Scientist: The target is a ParB-like nuclease family protein from Solirubrobacter, possibly a single domain: MFPTGNTHMDAQRAFDKASRAQRRSAIVNRLRRQCAECLRLQVHDTTFRAVRHASGVKEIPLEEISATVEPARARQFDADFRPSGKRTRARWERLWVAEQRGEVIPPISVVRTHAGYAVIDGHHRVSVAKSRGAITIDAVVSAA

The starting nanobody is: EVQLVESGGGLVQAGGSLRLSCVASGITIKDSSLAWYRQPPGNERDWVATIAGDYLIYADSVKGRFTVSRDNAKNTLYLQMNSLEPEDTATYYCWDDDELIWGQGTLVTVSS

Modelled complex:
Amino acid sequence: MFPTGNTHMDAQRAFDKASRAQRRSAIVNRLRRQCAECLRLQVHDTTFRAVRHASGVKEIPLEEISATVEPARARQFDADFRPSGKRTRARWERLWVAEQRGEVIPPISVVRTHAGYAVIDGHHRVSVAKSRGAITIDAVVSAA
Amino acid sequence: EVQLVESGGGLVQAGGSLRLSCVASGITIKDSSLAWYRQPPGNERDWVATIAGDYLIYADSVKGRFTVSRDNAKNTLYLQMNSLEPEDTATYYCWDDDELIWGQGTLVTVSS
């Protein structure tokens, strides 16, 4: 789809596209009788350490970001960080517009896990970055 | 309308302390993801610290010197800065990740 020149309409269309992709994957998974739990965003338990430090901002691969430390976020996104439902629309679209305009957007915060990375903060930024076809994202990385 | 207003900046000698405040209005910061950033003169905005849920994350450059806290009754985010160095000279901004807004900034100048 080509941009319309109206950034807000383009953000609405981008959200609709991502939401449709999420729903389509869920339908295909059911029809193929594949693991439904594999489509859900996984929750990583980090309750042992609340205070963390990071050496700075690094660029990390989006495909290695597969979990969240926040159970509420696991209900708002699927395993590919596509929005699951409409609750996230307003914040997602605002972020999409900000990214399109080149606004200064802070890096995400993640914790290193055995399987890759789990998001502490920035779930919508991961979702929007993936929807735009990015392969990496700037992050502040805490050790496990 | 949602606003973040920083205060508490000023001139301080090296080794001194300052506490910055970020007062939020139009939102409740209780469960918000909030952060402090700083922009040294002529440089890019750098991350300082984040508070997200129960997580406190600090840049290594401020480790052991800066502390982030939140007072939910006053709807205020704080940055306690101790053992200040001239390299800490910057305009300090607060950021709300839920609303995607910046405050106006407060200038901190650390003299040698």
């Amino acid at each position: 789809m080509f941009p319309t020149g109206n950034t807000h309409m383009d953000a609405q269309r981008a959200f609709d596209k991502a939401s449709r992709a999420q729903r389509r994957s869920a339908i295909v998974n059911r029809l193929r009788r594949q693991c439904a739990e594999c489509l859900r965003l996984q929750v990583h338990d980090t309750t042992f350490r609340a205070v963390r430090h990071a050496s700075g901002v690094k660029e990390i691969p989006l495909e290695e970001i597969s979990a969240t430390v926040e159970p509420a976020r696991a209900r708002q996104f699927d395993a590919d960080f596509r929005p699951s439902g409409k609750r996230t629309r307003a914040r997602w679209e605002r972020l999409w517009v900000a990214e399109q305009r080149g606004e200064v957007i802070p890096p995400i915060s993640v914790v290193r896990t055995h399987a890759g990375y789990a998001v502490i903060d920035g779930h919508h930024r991961v979702s929007v970055a993936k929807s735009r076809g990015a392969i990496t994202i700037d992050a502040v990385v805490s050790a496990a | 309308e949602v606003q973040l207003v920083e205060s508490g900046g000023g001139l301080v000698q090296a080794g001194g302390s300052l506490r910055l405040s970020c007062v939020a209005s139009g939102i409740t910061i209780k469960d918000s993801s909030l952060a402090w950033y700083r922009q040294p003169p002529g440089n890019e905005r750098d991350w300082v610290a984040t508070i997200a849920g129960d997580y406190l994350i600090y840049a290594d450059s401020v480790k052991g010197r800066f502390t982030v806290s939140r007072d939910n009754a006053k709807n205020t985010l704080y940055l306690q800065m101790n053992s200040l160095e001239p390299e800490d000279t910057a305009t300090y901004y607060c950021w709300d990740d839920d609303e995607l807004i910046w405050g106006q900034g407060t200038l901190v100048t650390v003299s040698s």

How does it sit?

Colleague: All structures and outcomes here are computed, not measured, and numbering runs sequentially along each chain. The binder's CDR2 lies alongside a target strand, with L56, Y58 and D60 pairing backbone to backbone with target A50, R52 and A54. Binder Y37, W95 and W102 gather around target P106, while CDR3 meets target D121 and nearby arginines.

Scientist: The first candidate is D97S. This CDR3 aspartate forms a salt bridge with target R125 and lies against target D121.

Colleague: Predicted binding is much stronger, and this becomes the template. The serine hydrogen-bonds to D121. Relieving repulsion between neighbouring acids probably outweighs the lost salt bridge, although binder D98 now sits near D121.

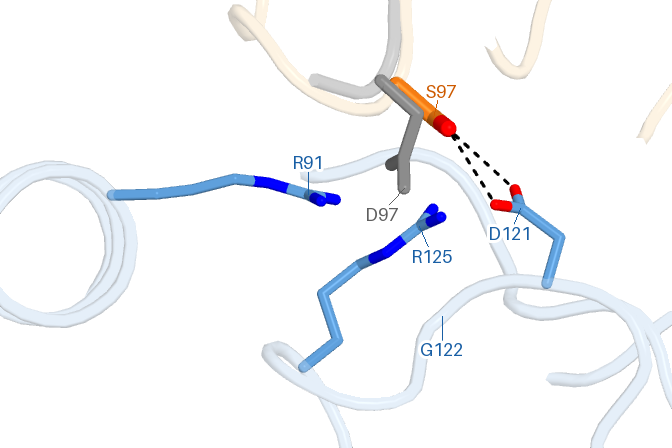
D97S beside target R91, D121 and R125, with the old side chain gray, the new one orange and target residues blue. The close-ups each come from a single predicted structure, whose polar contacts are dashed; a bond that most other predictions lack is treated as absent in the text.

Scientist: What about Y55F in CDR2? The tyrosine rests against target T46, V69 and I120.

Colleague: Predicted binding is essentially unchanged, so the template stays. Phenylalanine keeps those contacts and reaches target R52, suggesting the hydroxyl is dispensable.

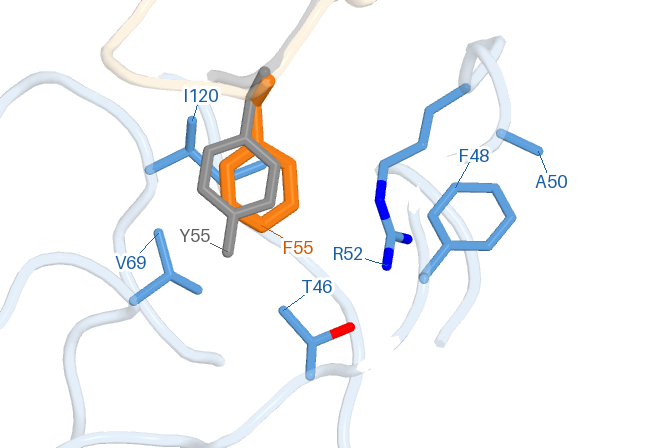
Y55F with target T46, R52, V69 and I120.

Scientist: And L56G? That leucine touches target V51, and its backbone pairs with target A50 and R52.

Colleague: A large predicted loss, and the candidate cannot be placed reliably on the target. Glycine removes the side chain and adds flexibility, which may undermine the strand pairing.

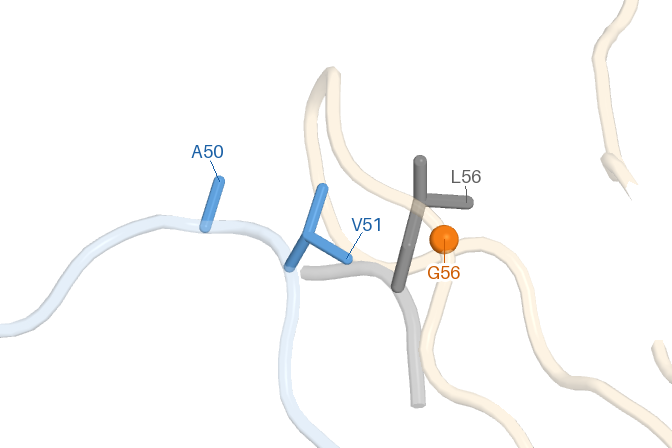
L56G, overlaid on the earlier pose, near target A50 and V51.

Scientist: Next come I57W and Y58E together. The isoleucine contacts target R52, H53 and I120; the tyrosine covers target V51 and pairs with the strand's backbone.

Colleague: This candidate is predicted to bind far worse. The tryptophan hydrogen-bonds to target S142, but the binder shifts, E58 only grazes the strand, and binder Y55 leaves target V69. Either substitution could be disturbing the pairing.

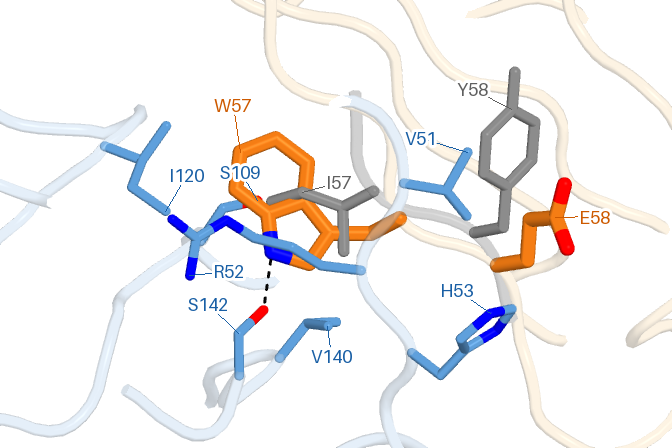
I57W and Y58E with target V51, R52, H53, I120 and S142.

Scientist: How about D54G with S97N? Binder D54 in CDR2 just brushes target A50, and S97 hydrogen-bonds to target D121.

Colleague: Predicted binding is weaker. The glycine remains peripheral, while asparagine bonds to both D121 and target R125. Those contacts don't explain the loss, and the two effects can't be separated.

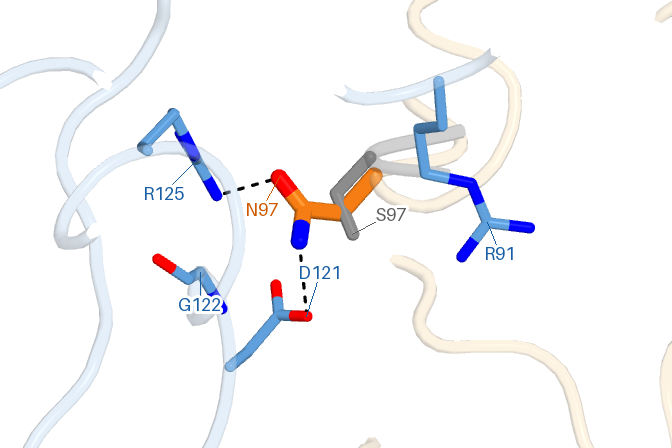
S97N with target R91, D121 and R125.

Scientist: What does I57W do alone, replacing the isoleucine against target R52, H53 and I120?

Colleague: It is predicted to bind much more weakly, with no dependable placement. The large ring probably doesn't fit beside the paired strands, and it could account for the earlier loss with Y58E.

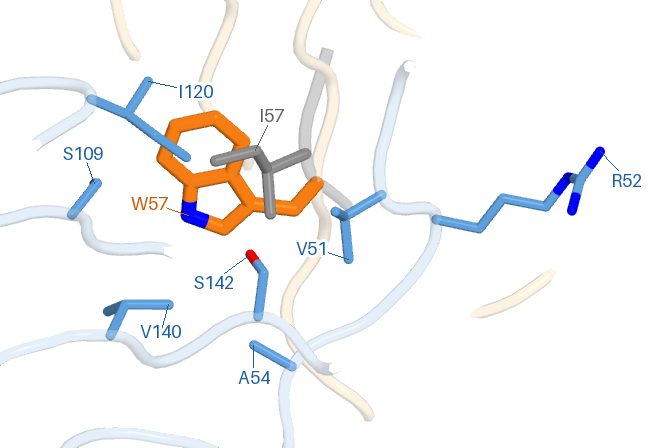
I57W near target R52, S109, I120 and S142.

Scientist: Now Y55F with L56Y, changing the residues that meet target T46, V69 and I120, and target V51, respectively.

Colleague: The prediction is about level, so neither is kept. Y56 preserves the backbone bonds and the V51 contact, and F55 stays on its patch. Position 56 seems to accept different substantial side chains.

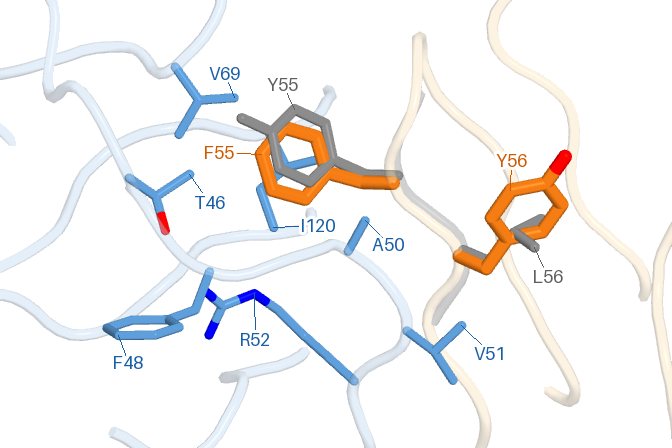
Y55F and L56Y with target T46, A50, V51, V69 and I120.

Scientist: Binder S33 in CDR1 and S97 both hydrogen-bond to target D121. What happens with S33T and S97Q?

Colleague: Predicted binding is far weaker. Threonine keeps its bond, whereas glutamine touches D121 without one. Glutamine may be too long to bond here, though threonine could contribute to the loss.

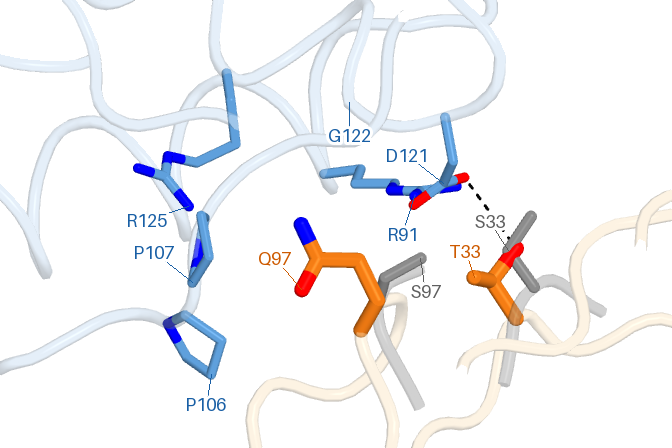
S33T and S97Q with target R91, P107, D121 and R125.

Scientist: And S97Y with D98F? Besides the serine's bond to target D121, this replaces an aspartate bridging to target R73 and R91.

Colleague: The pair is predicted to bind worse. Y97 hydrogen-bonds to the backbone of target P107, and F98 lies against R91 with a backbone bond to target R94. These apparently don't make up for the polar contacts given away.

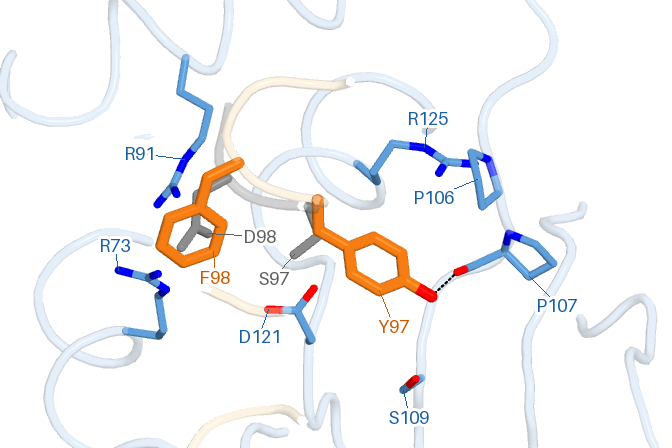
S97Y and D98F with target R73, R91, P107 and D121.

Scientist: Next are S32N and I57V. Binder S32 in CDR1 has no lasting target contact, while I57 touches target R52, H53 and I120.

Colleague: This gives a predicted gain, and both join the template. N32 still makes no consistent contact, and valine keeps only R52. Binder S33 settles against target D121, and binder D98 is no longer close to that acid. A smaller residue at 57 may ease the fit, but neither substitution can be credited alone.

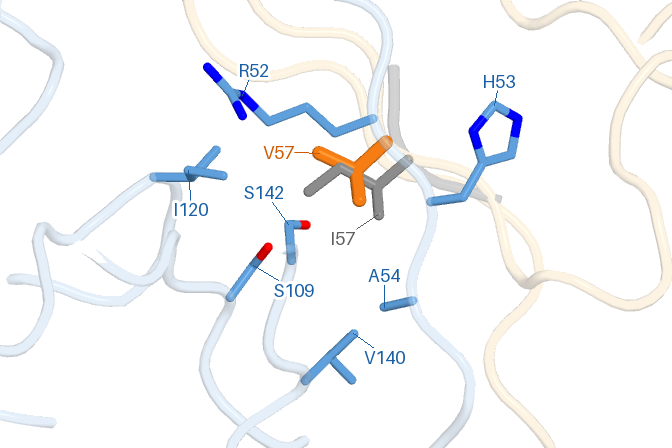
I57V with target R52, H53 and I120.

Scientist: What about A52L with S97D? The CDR2 alanine touches target I120, and the serine bonds to target D121.

Colleague: The candidate is predicted to bind far worse, and its position on the target is uncertain. Restored repulsion is a likely factor, and leucine may add crowding.

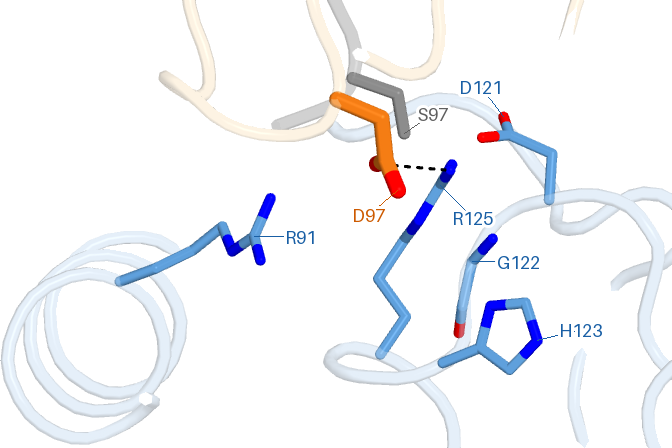
S97D near target R91, D121 and R125.

Scientist: And D54M, where the binder's aspartate skims target A50?

Colleague: Predicted binding hardly moves, and the template stands. Methionine only brushes target A50 and E70, so this position seems to contribute little.

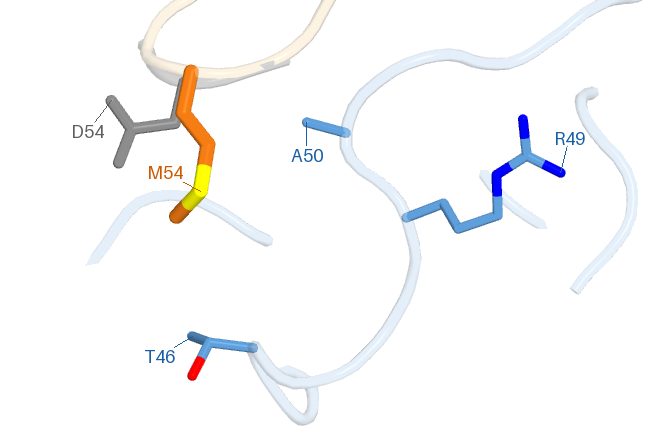
D54M near target T46, R49 and A50.

Scientist: What about S97D alone, replacing the serine bonded to target D121?

Colleague: That is a large predicted loss. The salt bridge to target R125 returns, but so does the close approach to D121. This mirrors the first candidate and supports charge repulsion as the cause.

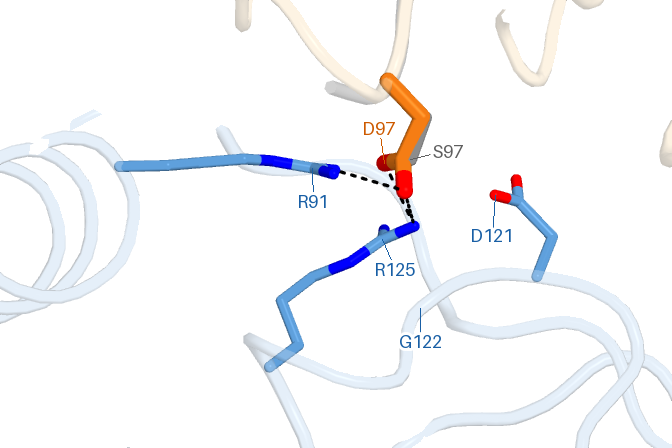
S97D with target R91, D121 and R125.

Scientist: Next, Y55V and D98Q. In this template the tyrosine hydrogen-bonds to target T46 and touches target A50, R52, V69 and I120. The aspartate bridges to target R73 and R91.

Colleague: Predicted binding is much the same, so neither carries forward. Valine retains just I120, while Q98 lies against R91 and makes backbone bonds to it and target R94. Neither the ring nor those salt bridges appear essential, though opposing effects could cancel.

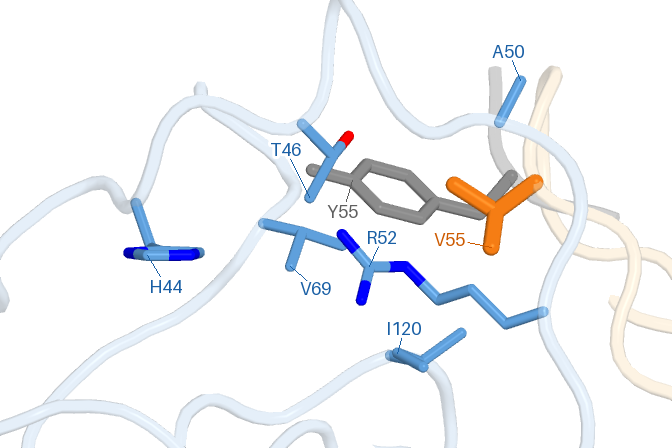
Y55V with target T46, R52, V69 and I120.

Scientist: How do G53T and Y58S fare? Binder G53 in CDR2 grazes target E70, and Y58 covers target V51 while pairing with the strand.

Colleague: They are predicted to bind more weakly. T53 stays marginal. S58 keeps the backbone bonds and adds a hydrogen bond to target H53, but loses V51. That lost nonpolar contact may matter, as may replacing a flexible glycine.

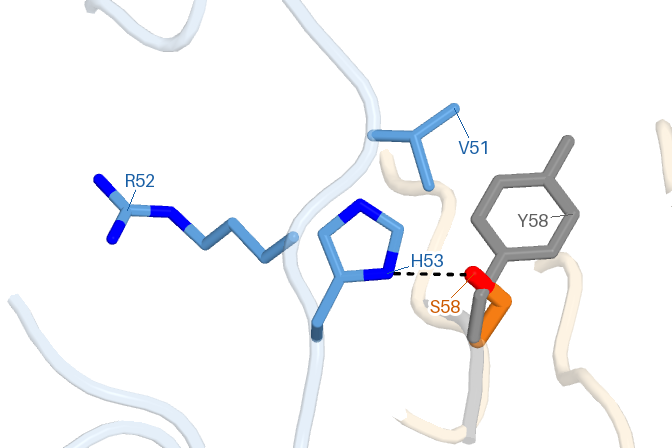
Y58S with target V51, R52 and H53.

Scientist: Consider S97D with D98E, changing the partners of target D121 and of target R73 and R91.

Colleague: Predicted binding is much weaker. E98 keeps the salt bridges and D97 bridges to target R91 and R125, but binder E99 loses its bridge to target R94. D97 again sits beside D121, which probably suffices to explain the loss.

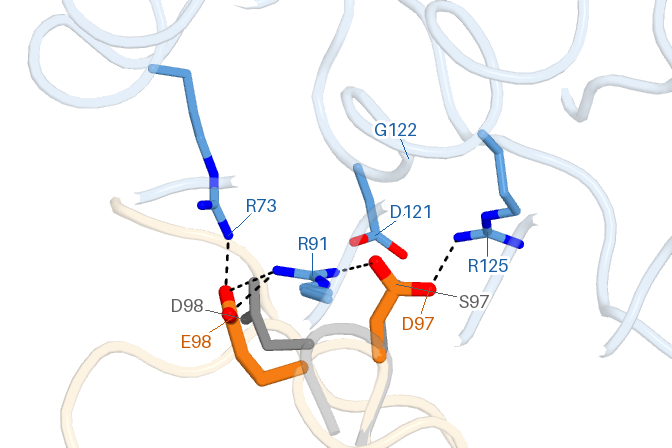
S97D and D98E with target R73, R91, D121 and R125.

Scientist: And A52L with A59K? These CDR2 alanines contact target I120 and, faintly, target A54.

Colleague: The pair brings a large predicted loss. Leucine still meets I120, lysine stays at the fringe, and binder Y55 loses target V69. Leucine may be displacing the loop, though it never appears alone.

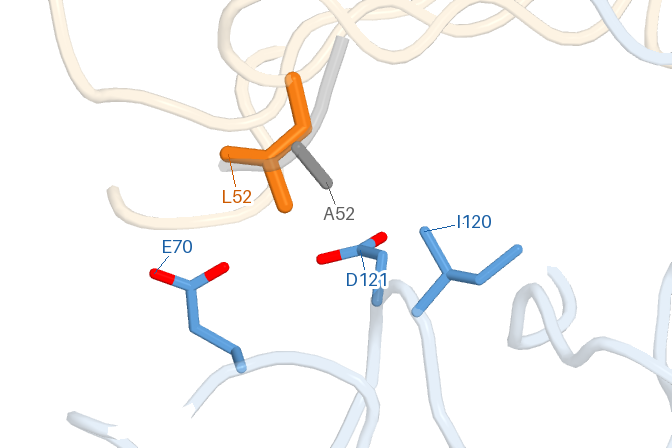
A52L with target E70, I120 and D121.

Scientist: What about S33N with Y55I? The serine bonds to target D121; the tyrosine bonds to target T46 and touches target A50, R52, V69 and I120.

Colleague: This candidate is predicted to bind more tightly, and both are kept. N33 maintains the D121 bond, and isoleucine contacts just V69 and I120. A compact hydrophobic group may suit that patch, but the gain could come from either substitution.

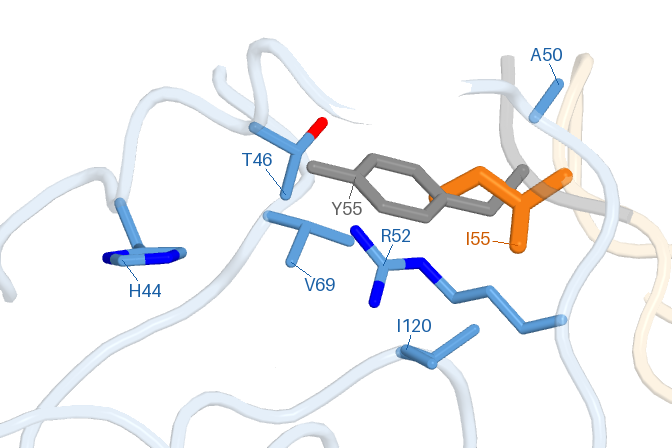
Y55I with target T46, R52, V69 and I120.

Scientist: Which design is best overall?

Colleague: That last one, carrying S32N, S33N, Y55I, I57V and D97S. It is predicted to bind far better than the start, with moderate confidence in the modelled interface.

Its sequence is: EVQLVESGGGLVQAGGSLRLSCVASGITIKDNNLAWYRQPPGNERDWVATIAGDILVYADSVKGRFTVSRDNAKNTLYLQMNSLEPEDTATYYCWDSDELIWGQGTLVTVSS

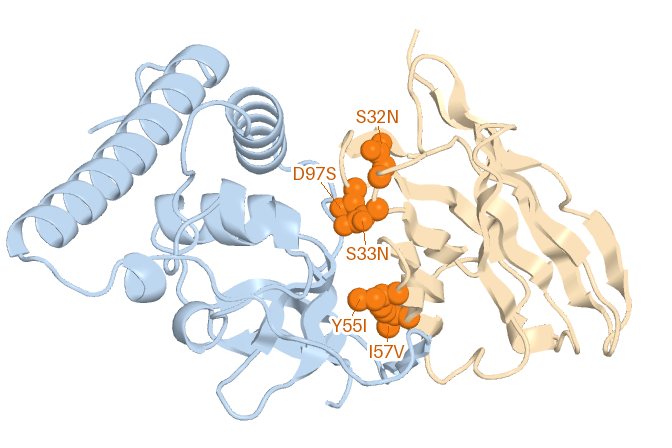
The final complex, with the target pale blue, the binder pale orange and side chains that differ from the start as orange spheres.

Scientist: So what does this target want from a binder?

Colleague: The predictions favor backbone pairing with target A50 through A54, supported by leucine or tyrosine at binder 56, a compact valine at 57 and tyrosine at 58. Binder 55 suits a hydrophobic residue facing target V69 and I120. Target D121 favors neutral hydrogen-bonding partners: serine at binder 97, and serine or asparagine at 33.

The binder's aromatic residues around target P106 persist, though none is varied. Binder D98 and E99 meet target arginines, but the charge at 98 may be optional. The clearest things to avoid are aspartate at binder 97, glycine at 56 and tryptophan at 57. Larger residues at 52 and 97 also look unfavorable, although that evidence comes from paired substitutions.